# Shaping a minibinder for a Streptomyces GntR regulator

The target was a GntR family transcriptional regulator from Streptomyces.

Target sequence: MALKAAGRTSLVDSAVEQLRAQLADGEWAVGDRIPTEHELAQQLGVGRNTVREAVRVLVHAGLLESRQGNGTFVRSTADPTAVLRGVRHAGAADVLELRVALEAEAARLAAVRRDTHDLLRLRAALTTLREEGDRDADADLAFHLAVVGATHNAAFVEVYRFFSTQVHEVLVEALGDREMPPVDIDAHEALVEAVEAGDPEAAERQARELLRVPLETIAALPEQNR

Starting binder: DELRERFRKAFRKIKEFRDNDEFQEELIEELRNSDNPALREAAEVLESMEGEERYLGIISIVFYLFEKLSEEDPEAARRFVEMLERLIEEFRR

Every structure and binding outcome here was computed, and none was measured.

## Helix 4 and its neighbors

We began with E53M, in the binder's fourth helix, and it was predicted to weaken binding. The glutamate had lain against target R121 and formed a salt bridge with it. Methionine touched target L145 and V157 instead, but those greasy contacts apparently could not repay the lost charge pair.

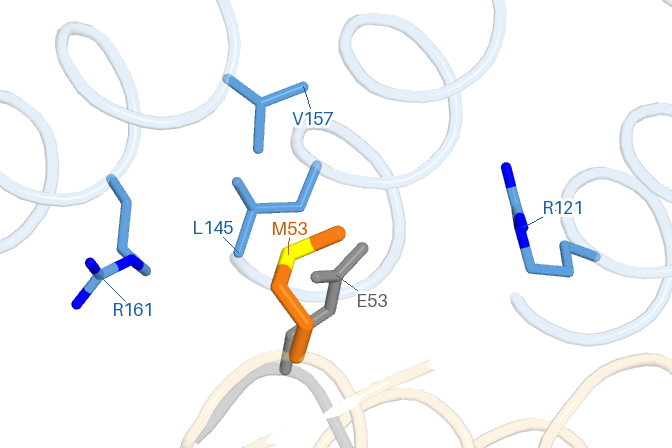
E53M near target R121, L145, V157 and R161, with the old side chain gray, the new one orange and target residues blue. Only one of the repeated predictions is pictured each time, with dashes for its possible hydrogen bonds; the description keeps to bonds found in a majority of the models.

The next variant combined R8I, I61L and E67D, and was predicted to be tolerated, with no real gain. In helix 1, R8 gave up salt bridges to target E131 and E132, while binder R4 and R12 picked them up, perhaps compensating. L61 reached target L120 as well as A124. D67 lost touch with target T127 and stayed near the like-charged E131. We kept the starting design.

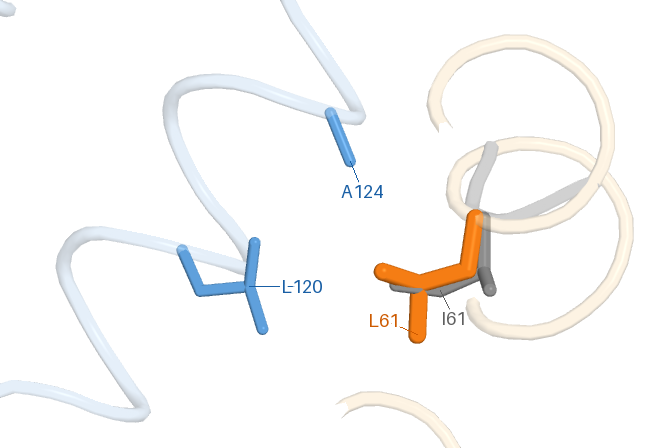
I61L beside target L120 and A124.

K15E, I59L and I61M together came out far behind in the prediction. No reliable bound arrangement emerged, so there were no new contacts to read. K15 had paired with target D136, and a glutamate there could have turned attraction into repulsion. However, I59 and I61 had also touched the target, so the cause remained open.

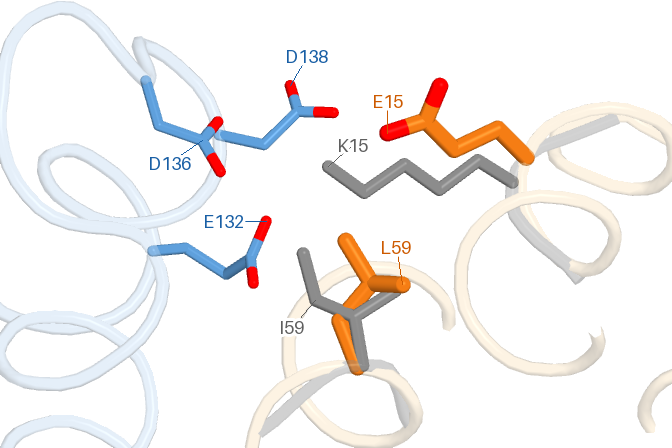
I59L and K15E laid onto the earlier design's pose, near target E132, D136 and D138.

Back at position 53, E53R was expected to hurt. It replaced the salt bridge to target R121 with a positive charge close to another positive charge. Both the neutral and the basic replacement had now fallen behind, suggesting that this spot preferred an acid.

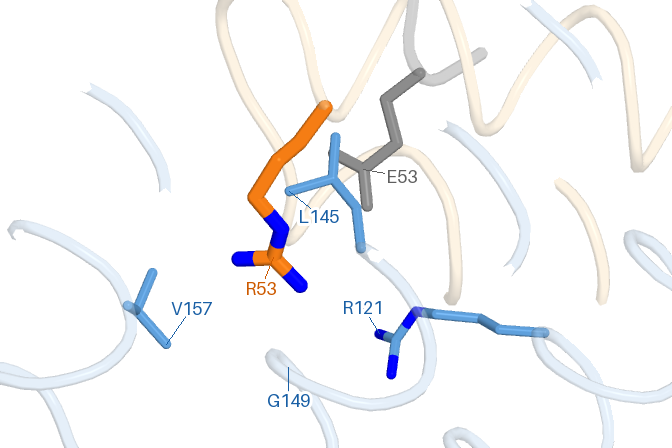
E53R among target R121, L145, G149 and V157.

For E26R, G57N and E90R, the predicted effect was negative. Positions 26 and 90 had no consistent contact with the target before or after. In helix 4, asparagine only grazed target R121, and nearby L56 lost its contact with target A142. The contacts did not single out a cause, and the starting design remained our working design.

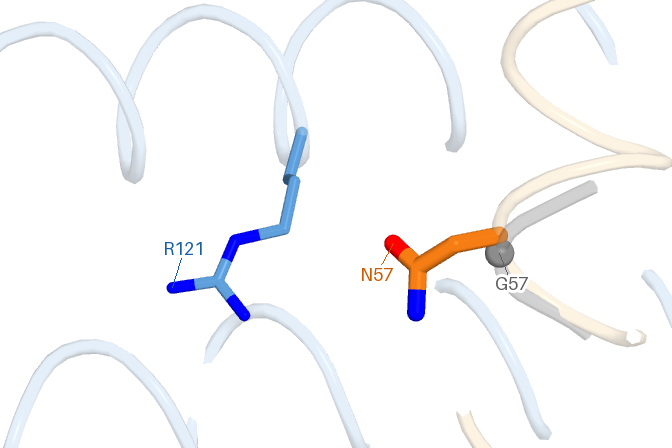
G57N next to target R121.

## Around target L120 and R121

E41Q, in helix 3, left predicted binding essentially unchanged. Glutamine rested on target L120 just as glutamate had, so the charge seemed to matter little. We did not keep it.

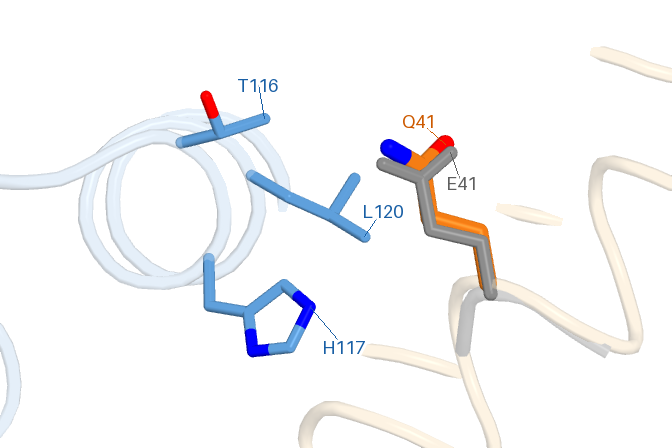
E41Q with target T116, H117 and L120.

G57D was predicted to strengthen binding. Glycine had offered no side chain, whereas aspartate lay against target R121 and formed a salt bridge with it. Elsewhere, binder K15 gained a bridge to target E132 and Y64 reached target R123, although I59 lost a backbone hydrogen bond to target T128. The similarly sized asparagine had barely reached R121, which pointed toward charge as the useful feature, though that variant had carried other changes. G57D entered the working design.

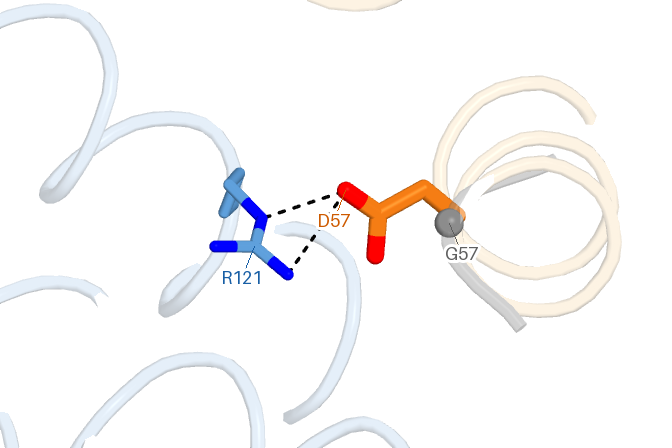
G57D beside target R121.

Another aspartate, S48D, was neutral in the prediction. Neither residue at this helix 3 position held a lasting contact with the target. An added acid with no partner seemed to offer nothing, and S48 stayed.

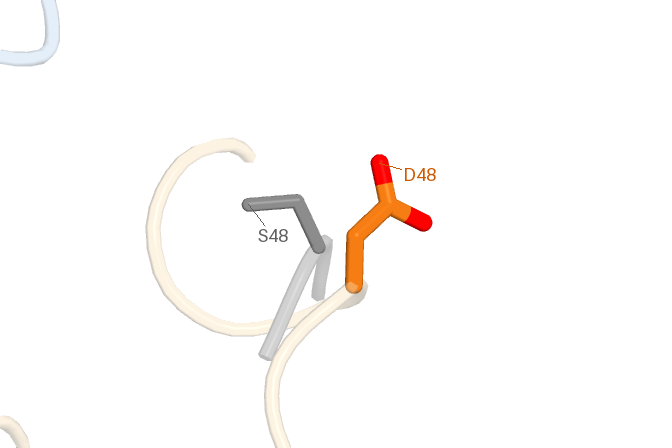
S48D, with no target residue close enough to be drawn.

The trio V45A, E67V and L87V came out behind in the prediction. V45 had nestled against target H117, L120 and R121. The smaller alanine still touched H117 and made a backbone hydrogen bond to R121, but left L120, as did binder E41. V67 kept contact with target T127 while removing a charge near E131, and position 87 lay off the interface. Binder K15 and E53 also lost salt bridges. Thinner packing on L120 was a plausible cause, but no change was isolated, and we dropped all three.

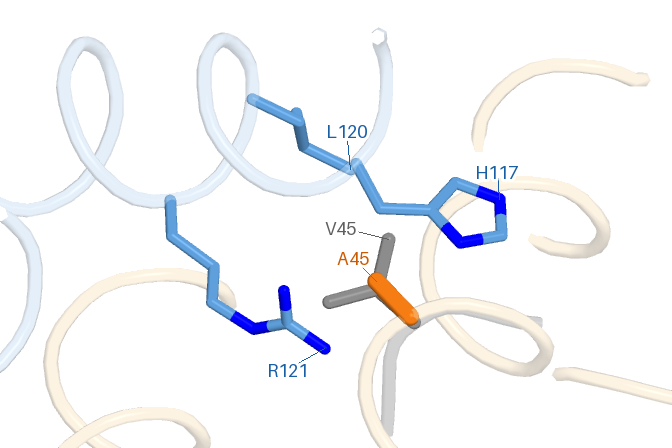
V45A facing target H117, L120 and R121.

E41D was predicted to be tolerated, without improving on the working design. The shorter acid only brushed target L120, and binder E53 lost its bridge to target R121. Neither contact seemed essential in this setting, perhaps because D57 now also paired with that arginine. E41 stayed.

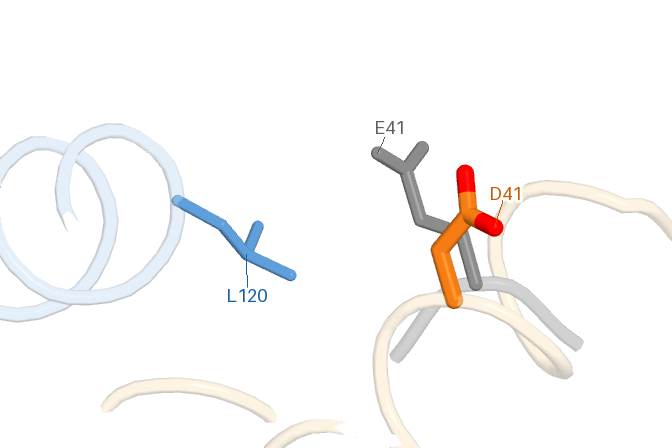
E41D near target L120.

## Across the face, from target L120 to D138

R18Y, E41L and E67R were predicted to be severely damaging. Some new contacts looked attractive: L41 touched target T116 as well as L120, and R67 formed a salt bridge with target E131. But R18, in a binder loop, had been paired with target D138, and tyrosine found no stable partner. That lost bridge may have outweighed the gains, although it was never tested alone.

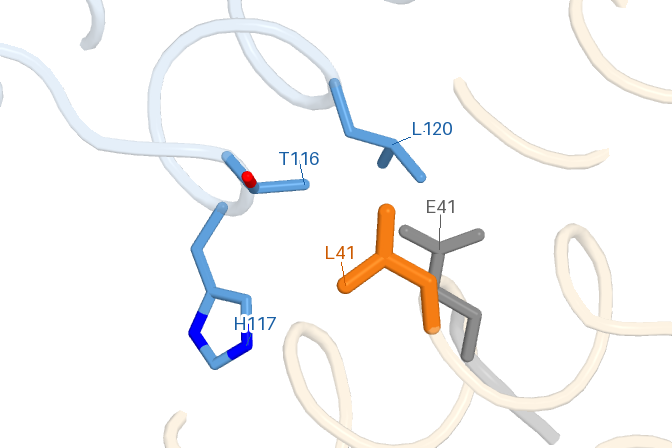
E41L with target T116, H117 and L120.

L56P, S60Y and F63N, all in helix 4, were expected to hurt badly, and the model found no convincing way to dock the variant. L56 had covered target D138 and L141. S60 had sat against target A124, with a backbone hydrogen bond to T128, and F63 had leaned on target E131 and E132. Proline tends to break helices, tyrosine could have crowded a tight site, and asparagine offered much less nonpolar surface. Any of these might have been responsible.

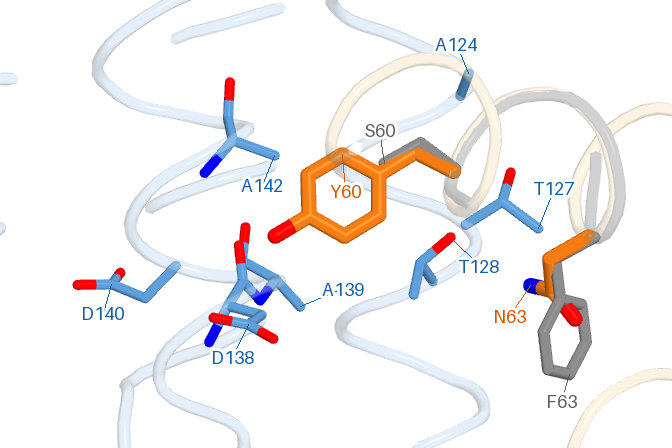
S60Y and F63N laid onto the earlier design's pose, near target A124, T127, T128, D138, A139 and A142.

F63M, on its own, was predicted to be advantageous. Methionine kept the contacts with target E131 and E132 and added T127, which binder Y64 now touched too. A flexible nonpolar chain probably followed this surface better than a rigid ring. We carried F63M forward alongside G57D.

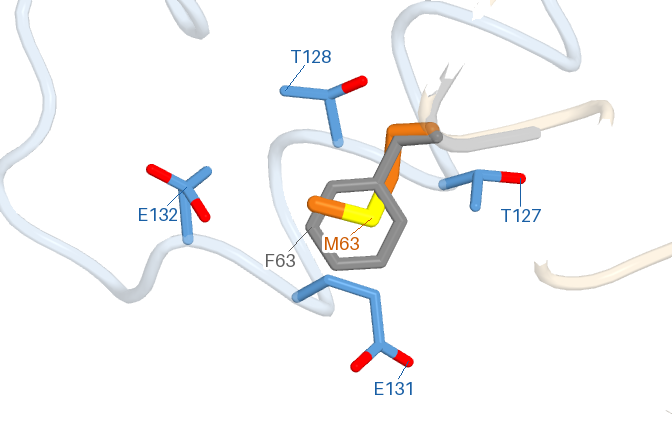
F63M against target T127, T128, E131 and E132.

With E41I, D57Y and S60I, the predicted effect was strongly negative. I41 hardly met target L120. Y57 still touched target R121 and hydrogen-bonded to the backbone of A142 and A146, but the salt bridge was gone. I60 spread beyond target A124 to A125, T128, A139 and A142. More contact had not meant better predicted binding. The lost charge pair and the added bulk were both plausible explanations, and the working design stood.

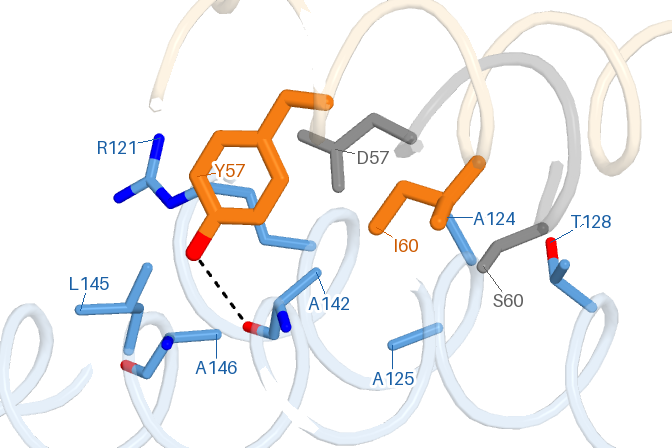
S60I and D57Y among target R121, A124, A125, T128, A142, L145 and A146.

## The edges, near target H117 and E131

V45I made no appreciable difference to predicted binding. Isoleucine met the same target residues as valine, H117, L120 and R121, with small contact gains and losses elsewhere. The site seemed to have room for an extra carbon without rewarding it, so valine stayed.

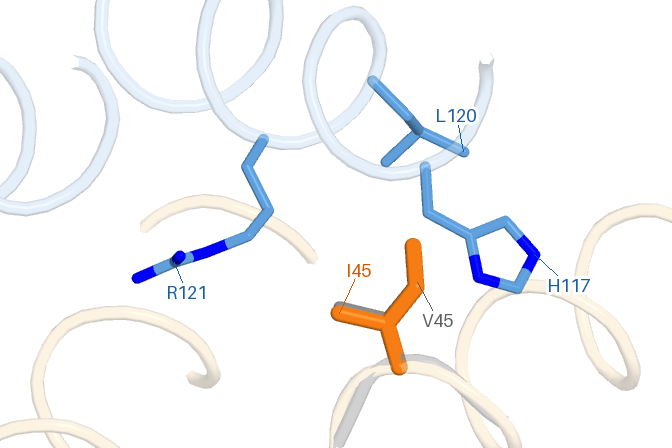
V45I near target H117, L120 and R121, with the old binder laid onto the new pose.

R8K, I59V and E67V together came out ahead in the prediction. K8 lacked the arginine's salt bridges to target E131 and E132, while position 59 only skimmed target T128 before and after. V67 kept the packing against target T127 and E131 without placing an acid beside an acid, and binder M63 gained contact with T128. Relief of that repulsion was a reasonable explanation. Still, E67V had also appeared in an earlier variant that fell behind, so it could not take the credit alone. We kept all three changes.

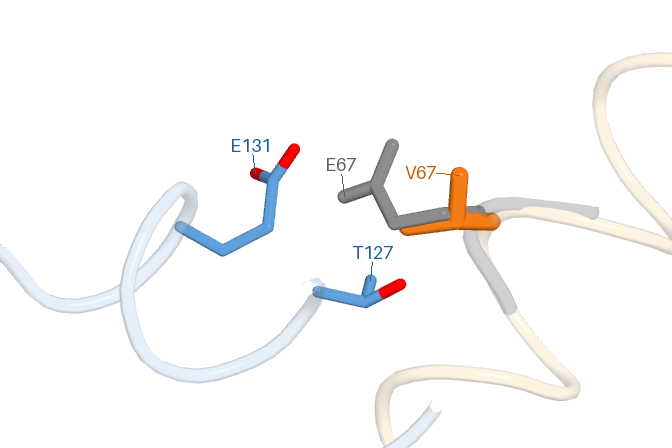
E67V beside target T127 and E131.

## What this target wanted

That variant was the best overall. It carried R8K, G57D, I59V, F63M and E67V, and its predicted binding was far better than the starting design's, with a confidently modelled interface.

Final binder: DELRERFKKAFRKIKEFRDNDEFQEELIEELRNSDNPALREAAEVLESMEGEERYLDIVSIVMYLFVKLSEEDPEAARRFVEMLERLIEEFRR

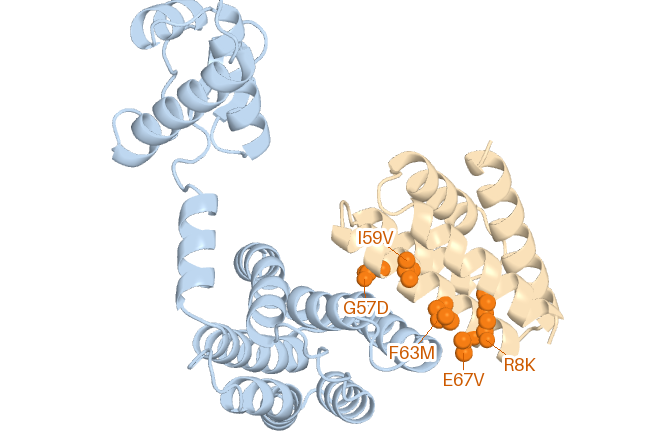
The final complex, with the target pale blue, the binder pale orange and side chains that differ from the start as orange spheres.

The predictions favored a binder with helix 4 at the center of the interface and complementary charges around it. Acids at binder positions 53 and 57 paired with target R121, and E53 also reached target R161. Basic R4, K15 and R18 met target E131, E132 and D138, respectively.

Between those charges, the predictions favored moderately sized nonpolar side chains: valine or isoleucine at 45 and I61 over target L120, L56 on target L141, and flexible M63 with V67 along target T127, T128 and E131. Small S60 and aromatic Y64 covered target A124, while E44 hydrogen-bonded to target H117. Positions 41 and 48 accepted the polar swaps tried, and R8 was dispensable.

The clearest thing to avoid was replacing the acid at 53. Evidence from combined changes also argued against removing the charge at 57, losing the basic residues at 15 and 18, shrinking 45, enlarging 60 or putting proline in helix 4. The predictions favored matched charge and a close fit over simply touching more of the target.